Engineer: What is the target?

Analyst: A globin domain-containing protein from Phlebotominae, the sand flies, possibly just one domain of it.

Engineer: We start from a 67-residue minibinder.

Target sequence: MPSLTPEQIEIVKCTWECVAKAPEDSGVAILLRFFEKYSHNQKYFPFRNVPFDELKDNSMFRSHGGRVIAVFQKSVDALSTNDPMGTLQEIWTEIAKTHFRRHIKQESFNELQEVILEILTAACNLNEEQQTAWTVTLAIIFEIIRKELDCLAE

Starting binder sequence: MLTRAERLRRRLMRDARRNARRFRRKVGDSPEGRAEYRDYVEDALEWIREAVEEVAAEEAAEEEEQQ

Predicted starting complex, target first:
């Protein structure tokens, strides 16, 4: 598994500011694209019976978008700690556990990983180096999730 | 004055009631439908409780830092 260089950490922290300016709207954009592209994922949420065109104004949906961004904010902040990998492990192991209890599978996380990179790239106009830094970051995060889901399934 | 967590709860409950009415119409009045409806409502209320508790914990931590 690749690791982040100090240069890549700085890229991730700097480019994240684009999202941090409007966290709820950014989370909403990611989730709208997620459910547009992979609609089977909506079934895991209390807003599963809300029509797609009403989601953006649904407060449960918007709140979930903000919560997703809050976890990524903690993850970006973790990159500046004394133990970035240990901190990411703590954060994302807990996310994996809560989602496992709701029967959410690795496929859904893989789909979300793709959508996050797509939306960040488009909304923040990421160049190739910035996309690479985020690809490495997301790979680290989603590998933590995969390992924990595999462990819980045993 | 309502706290951030209390304002969130009110918004989430309003939408949850609307979603629940929609689900109630979908599953119908059979014993099986009523059971599905109850499970849906319990899941939605638990989801709301979790979301609101996160905001309340953030508010409590912010108040502690200011002291």
């Amino acid at each position: 598994m690749p690791s982040l260089t100090p240069e890549q950490i700085e890229i991730v922290k700097c480019t994240w500011e684009c999202v941090a300016k409007a966290p709820e709207d950014s989370g909403v954009a990611i989730l709208l694209r997620f459910f547009e592209k992979y609609s089977h994922n909506q079934k895991y949420f209390p807003f599963r019976n809300v029509p797609f065109d009403e989601l953006k104004d649904n407060s449960m949906f918007r709140s979930h978008g903000g919560r997703v961004i809050a976890v990524f904010q903690k993850s970006v902040d973790a990159l500046s700690t004394n133990d970035p990998m240990g901190t990411l492990q703590e954060i994302w192991t807990e996310i994996a556990k809560t989602h496992f209890r709701r029967h959410i599978k690795q496929e859904s996380f893989n789909e979300l990983q793709e959508v996050i990179l797509e939306i960040l790239t488009a909304a923040c106009n990421l160049n190739e180096e910035q996309q690479t830094a985020w690809t490495v970051t997301l790979a680290i995060i989603f590998e933590i999730i995969r390992k924990e889901l595999d462990c819980l399934a045993e | 004055m309502l706290t951030r967590a209390e304002r969130l709860r009110r918004r989430l409950m309003r939408d949850a009631r609307r979603n629940a009415r929609r689900f109630r119409r979908k599953v119908g009045d059979s014993p099986e439908g009523r059971a599905e409806y109850r499970d849906y409502v319990e899941d939605a209320l638990e989801w709301i409780r979790e979301a609101v508790e996160e905001v309340a914990a953030e508010e409590a931590a912010e108040e502690e830092e200011q002291q």

Where does it sit?

Analyst: Its two helices lie against the target's Phe45 to Pro51 loop and the neighbouring helical surface, including Ser59, Met60, His64, Arg67 and Arg102. All structures here are computed, as is every verdict on whether a change strengthens, weakens or preserves binding. Each mutant is compared with the parent, the best design up to that point.

Engineer: Is the binder worse after Ala44Arg/Ala51Glu?

Analyst: Yes, it is predicted to bind far worse. In the parent, binder Ala44 grazes target Pro46 and Met60, and binder Ala51 rests against target Arg67. The mutant has no reliable placement, so its contacts are unknown. A long, charged arginine may fit poorly beside that nonpolar patch, but either change could be responsible.

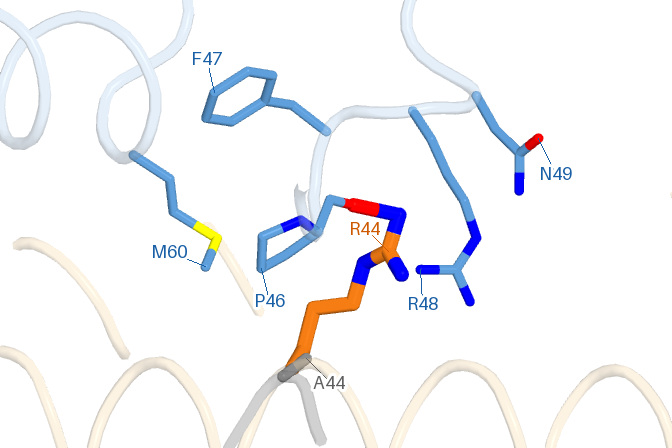
Ala44Arg near target Pro46, Phe47 and Met60, with the old side chain gray, the new one orange and target residues blue. Here and below, any dashes link polar atoms that lie close in one sampled model; the text follows the consensus of the predictions, so the two can differ.

Engineer: Is Leu12Arg/Asn19Leu neutral for binding?

Analyst: No, it is predicted to be very detrimental. On the first helix, binder Leu12 lies against target Ser59 and Met60, while binder Asn19 brushes the loop and Met60. The mutant cannot be positioned with confidence. Adding charge beside Met60 or removing the polar amide near the loop could each be costly.

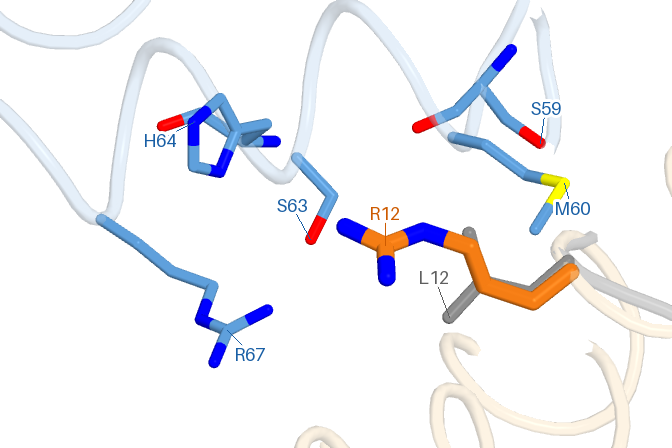
Leu12Arg, laid onto the parent's pose, near target Ser59, Met60 and Ser63.

Engineer: Does Asp15Arg/Ala51Leu compromise recognition of the target?

Analyst: Yes, severely in the prediction. Binder Asp15 hydrogen-bonds to both the side chain and backbone of target Ser59. Arginine is longer and cannot accept hydrogen bonds as a carboxylate does, while leucine adds bulk beside target Arg67. With no dependable pose, these remain possible explanations.

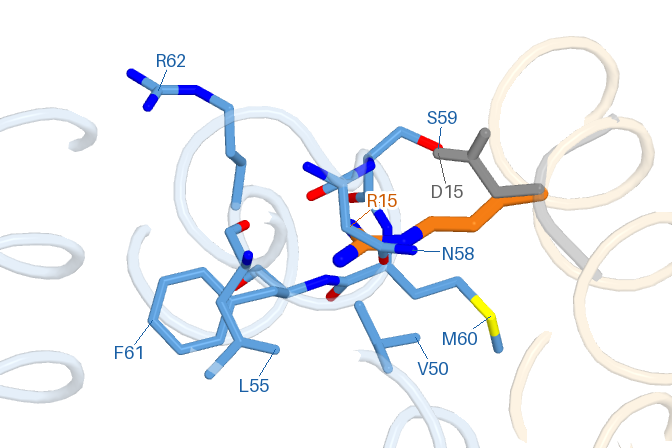
Asp15Arg, laid onto the parent's pose, near target Asn58, Ser59 and Met60.

Engineer: Does Lys26Glu/Trp47Phe hurt or help?

Analyst: It helps predicted binding, and this mutant becomes the parent. Binder Phe47, on the second helix, keeps the tryptophan's contacts with target Pro46, Met60 and His64 and also reaches the target's own Phe47. Binder Glu26 gives up the lysine's hydrogen bond to target Asn49. The smaller ring may seat better in this largely nonpolar patch, though the two changes are not separated.

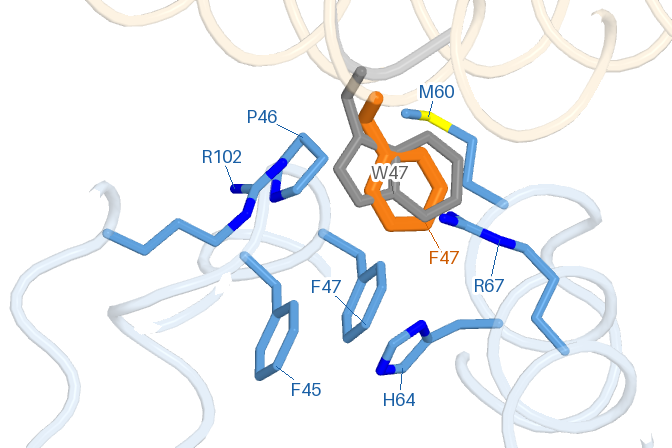
Trp47Phe among target Pro46, Phe47, Met60 and His64.

Engineer: Does Arg22Leu/Glu50Ala make a poorer binder than this parent?

Analyst: Yes, a far poorer one by prediction. Binder Arg22 hydrogen-bonds to the backbone of target Asn49, touches Pro51 and forms a salt bridge with target Glu54. Leucine keeps none of that. Binder Ala50 loses the glutamate's salt bridge to target Arg67, and binder Arg11 loses its backbone hydrogen bond to target Ser59. Removing charge pairs from both helices probably explains the drop.

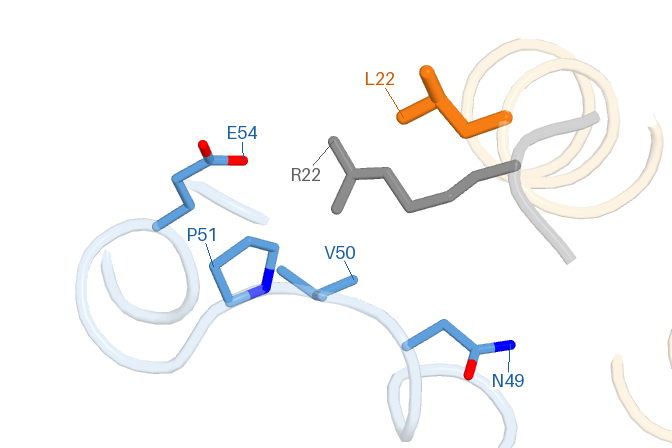
Arg22Leu near target Asn49, Pro51 and Glu54.

Engineer: Is Ala16Ser/Phe23Tyr/Phe47Tyr/Glu50Gln a neutral set of changes?

Analyst: No, it is computed to be strongly detrimental. Binder Ser16 and Tyr23 make much the same contacts as before. Binder Tyr47 adds a hydrogen bond to target His64 and reaches Phe45 and Arg102, but leaves target Phe47. Uncharged Gln50 loses the bridge to target Arg67, and the bond from binder Arg11 to Ser59 goes too. The new hydrogen bond apparently cannot offset the losses.

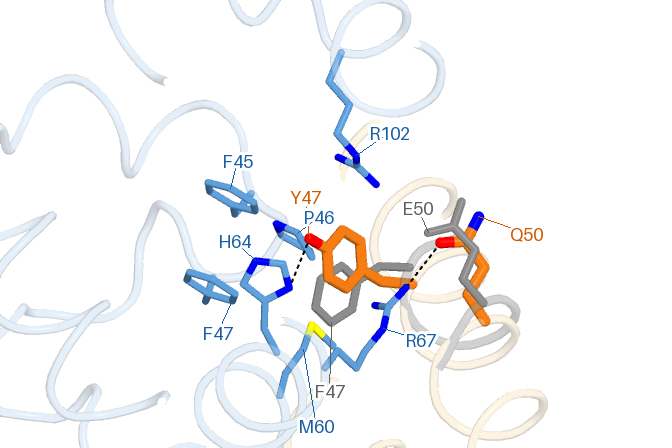
Phe47Tyr and Glu50Gln near target Phe45, His64, Arg67 and Arg102.

Engineer: Does recognition suffer with Glu46Val/Ile48Tyr?

Analyst: Yes, predicted recognition is weaker. Binder Glu46 has no lasting target contact, and valine only skims target Arg102. Binder Tyr48 is as marginal against target Met60 as the isoleucine is, and binder Phe47 even gains contact with target Phe45. The contacts do not explain this result.

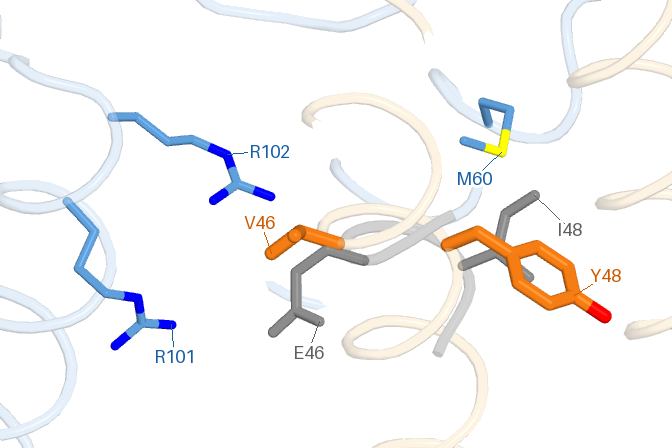
Ile48Tyr and Glu46Val near target Met60, Arg101 and Arg102.

Engineer: Say whether Leu12Glu/Ala16Glu/Glu46Tyr/Phe47Leu hurts or helps.

Analyst: It hurts predicted binding greatly. No trustworthy pose emerges. The changes put carboxylates at binder positions 12 and 16, both facing the greasy target Met60, remove the central ring at 47 and add a ring at the peripheral position 46. Burying charge beside Met60 is a plausible cost, but no single change can be blamed.

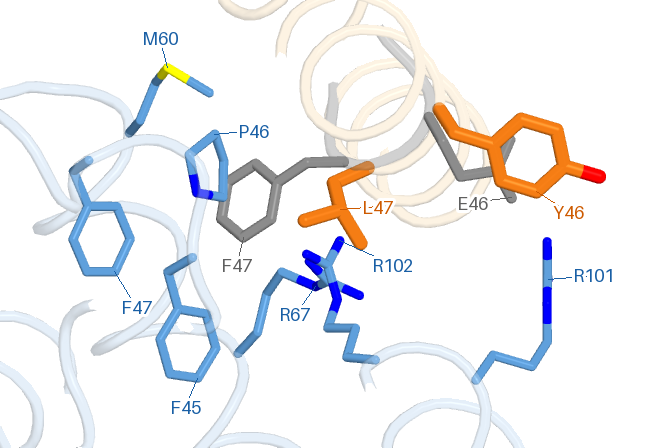
Phe47Leu and Glu46Tyr, laid onto the parent's pose, near target Pro46, Met60 and Arg102.

Engineer: Does the binder do worse with Leu12Ser/Glu54Pro?

Analyst: Yes, it is expected to bind worse. Binder Ser12 hardly reaches target Ser59 and Met60, which leucine covers, and neighbouring Arg11 lets go of Ser59. Replacing binder Glu54 removes its salt bridge and close contact with target Arg67, and proline may also distort the helix. Binder Phe47 picks up target Phe45, seemingly to little benefit.

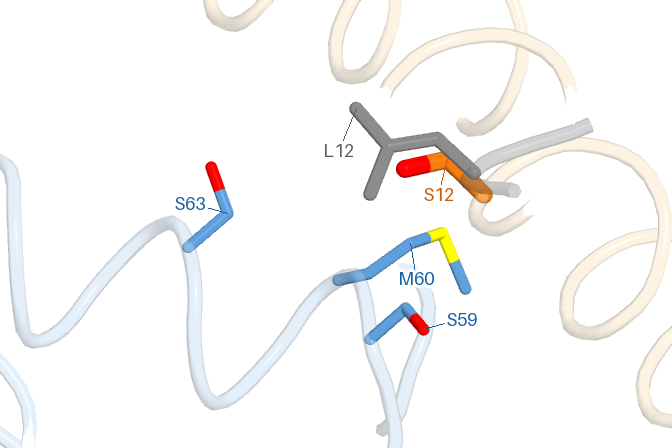
Leu12Ser beside target Ser59, Met60 and Ser63.

Engineer: Does Arg11Tyr/Ala16Leu/Glu50Tyr/Glu54Asp leave binding as it is?

Analyst: No, modelled binding falls sharply. Binder Tyr11 touches target Ser59 without the backbone hydrogen bond, and Leu16 gains little against Met60. Binder Tyr50 trades the Arg67 salt bridge for a hydrogen bond and contact with target Arg101. The shorter Asp54 still pairs with Arg67 but no longer lies along it, and binder Tyr40 loses its hydrogen bond to the backbone of target Pro46. A looser hold on Arg67 may be part of the cost.

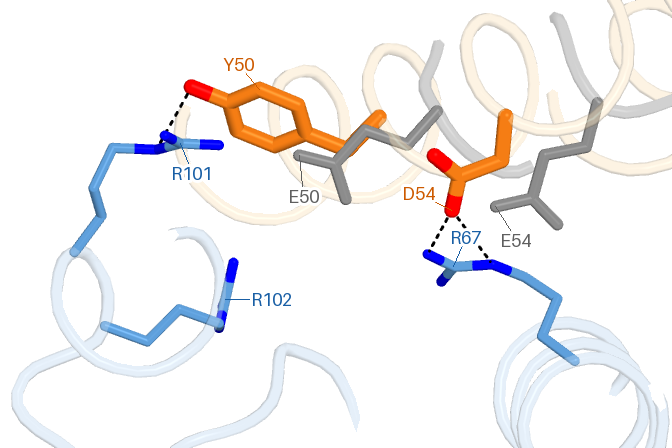
Glu50Tyr and Glu54Asp near target Arg67, Arg101 and Arg102.

Engineer: Does Ala16Phe/Asp43Tyr compromise recognition?

Analyst: No, predicted recognition is about the same, and the parent stays. Binder Phe16 now presses against target Met60. Binder Tyr43 gives up the aspartate's salt bridges to target Arg48 and Arg102, but contacts Phe45, Pro46 and Arg102 and hydrogen-bonds to the backbone of target Tyr44. Binder Tyr40 loses its bond to Pro46, and the two Phe47 rings separate. Gains and losses seem to cancel.

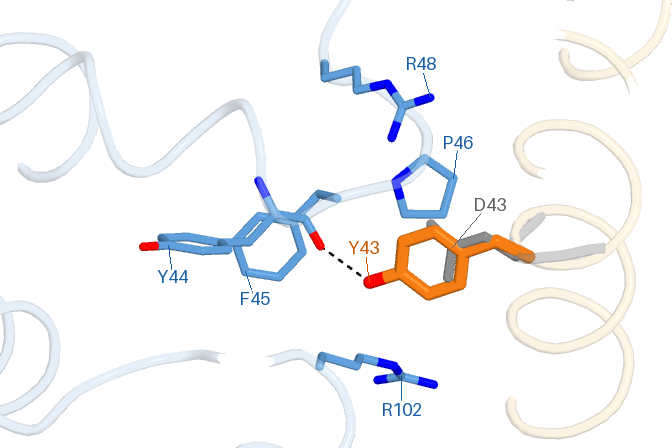
Asp43Tyr among target Tyr44, Phe45, Pro46, Arg48 and Arg102.

Engineer: Is Ala16His/Asn19Leu/Ala44Glu/Glu54Asp a help or a hindrance?

Analyst: A large hindrance in the prediction. Binder His16 has no stable contact, and Leu19 lacks the backbone hydrogen bond to target Asn49 seen with asparagine. Binder Glu44 puts a charge against target Met60, while Asp54 keeps only the salt bridge to Arg67. Binder Arg11 and Asp15 each lose a hydrogen bond to Ser59, and binder Phe23 leaves Asn49. That suggests the first helix is dislodged, despite some added contact between the second helix and the loop.

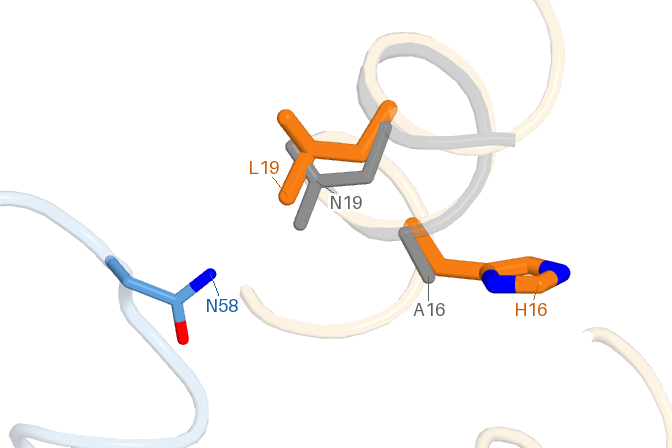
Asn19Leu and Ala16His near target Asn58, with the parent laid onto the mutant's pose.

Engineer: Is the binder weaker after Glu36Lys/Tyr40Phe?

Analyst: No, it is predicted to bind better, and both changes carry forward. Binder Phe40 lacks the hydroxyl that bonds to the backbone of target Pro46, and its ring lies against Arg48 and Asn49 instead, while binder Phe23 loses contact with Asn49. The ring may settle better without that tether. Position 36 has no persistent contact either way, but an indirect effect of its charge reversal remains possible.

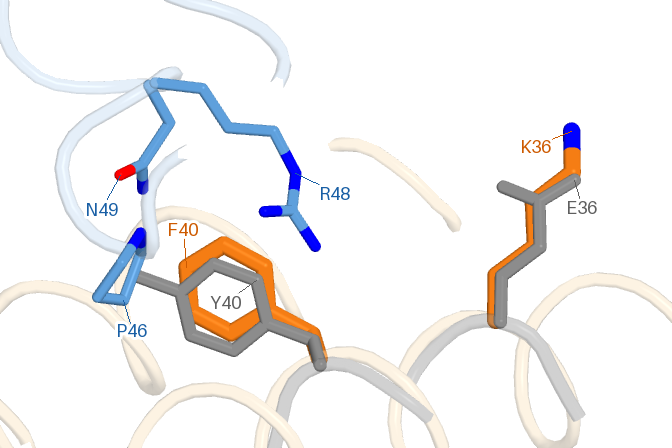
Tyr40Phe and Glu36Lys near target Pro46, Arg48 and Asn49.

Engineer: Is Leu12Lys/Asp15Glu/Phe40His/Asp43Gln neutral?

Analyst: No, it is predicted to be highly detrimental, and its placement is uncertain. It brings charge toward target Met60, lengthens the acid that bonds to Ser59, makes the ring against Arg48 and Asn49 more polar, and removes the charge that pairs with Arg48 and Arg102. Any of these could matter.

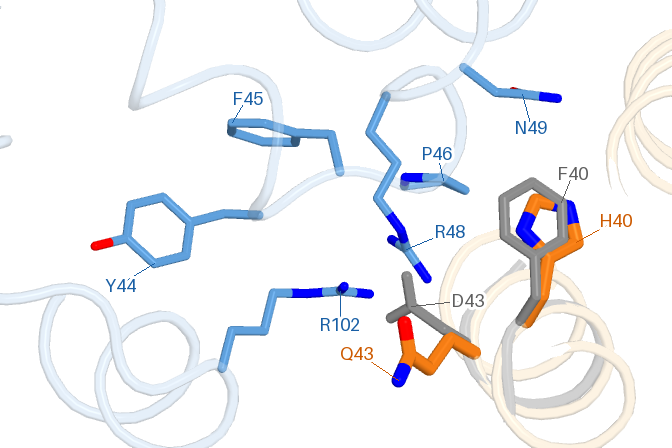
Asp43Gln and Phe40His, laid onto the parent's pose, near target Arg48, Asn49 and Arg102.

Engineer: Does Leu12Asn/Ala61Glu/Glu63Arg/Glu64Ala impair recognition?

Analyst: No, computed recognition improves, making this the parent. Binder Asn12 keeps leucine's contact with target Met60 and adds hydrogen bonds to Ser59, including its backbone, and to Ser63. Binder Arg11 loses its close packing with Ser59 but keeps its hydrogen bond. A neutral amide plausibly suits this edge, reaching further than serine without bringing a charge. Binder positions 61, 63 and 64 make no lasting target contact, though they could contribute indirectly.

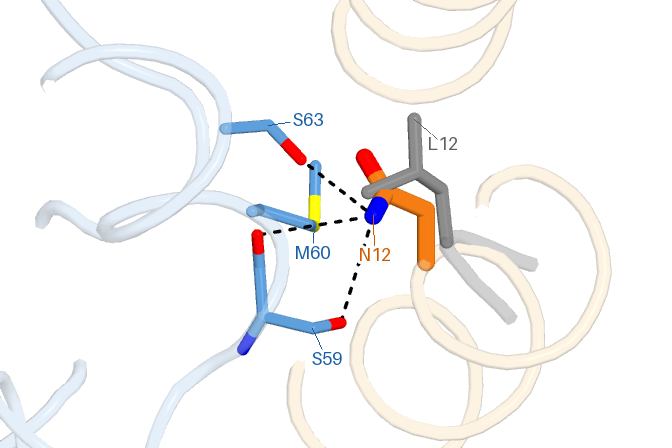
Leu12Asn beside target Ser59, Met60 and Ser63.

Engineer: Does Arg11Leu/Asp15Gln/Phe47Val/Ala51Tyr help or hurt?

Analyst: It hurts predicted binding. Binder Val47 reaches only target Pro46, leaving Phe47, Met60 and His64. Binder Leu11 touches target Ser59 without a hydrogen bond, Gln15 bonds only to its backbone, and Asn12 loses its bonds to it. There are gains, including binder Tyr51 against target Ser63 and Arg67, Gln15 against Asn58 and Met60, and a bridge from binder Glu50 to Arg102. They appear too small to replace the ring and the Ser59 network.

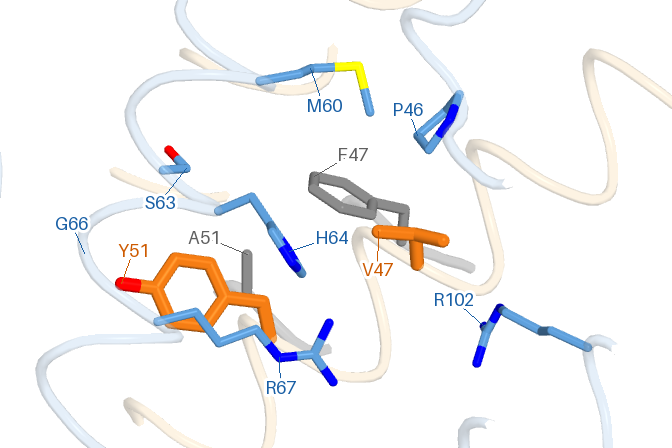
Phe47Val and Ala51Tyr near target Pro46, Met60, Ser63, His64 and Arg67.

Engineer: Which design is best overall?

Analyst: The one carrying Leu12Asn/Lys26Glu/Glu36Lys/Tyr40Phe/Trp47Phe/Ala61Glu/Glu63Arg/Glu64Ala. It is predicted to bind far better than the start, with a confidently modelled interface.

Final sequence: MLTRAERLRRRNMRDARRNARRFRREVGDSPEGRAKYRDFVEDALEFIREAVEEVAAEEAEERAEQQ

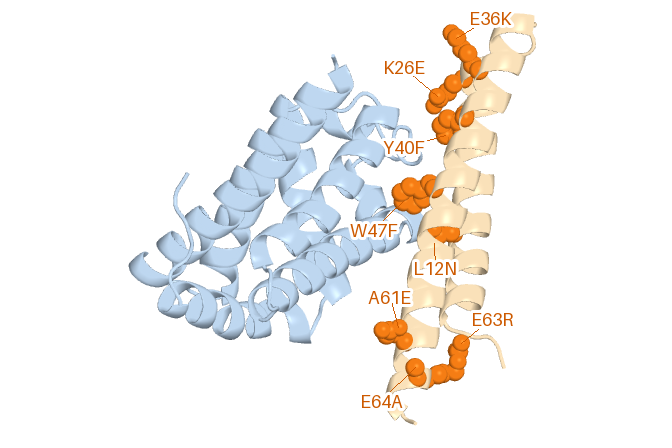
The final complex, with the target pale blue, the binder pale orange and side chains that differ from the start as orange spheres.

Engineer: So what does this target want from a binder?

Analyst: The predictions favor a nonpolar centre ringed by polar partners. Binder Phe47 covers target Pro46, Phe47, Met60 and His64, with Ala16 and Ile48 also against Met60, and binder Phe40 lies on the loop at Arg48 and Asn49. On the first helix, they favor short hydrogen-bonding side chains, Asn12 and Asp15, at target Ser59, supported by a backbone bond involving binder Arg11. Binder Asn19 and Arg22 hold target Asn49, and Arg22 also pairs with target Glu54. The target's arginines suit acids: binder Glu50 and Glu54 for Arg67, and Asp43 for Arg48 and Arg102, although tyrosine at 43 is tolerated alongside Phe16.

They disfavor mutants that put charge beside Met60, swap the ring at 47 for an aliphatic side chain, disturb the Ser59 bonds or remove an acid facing Arg67. Because the changes come in groups, each single-position preference is an inference.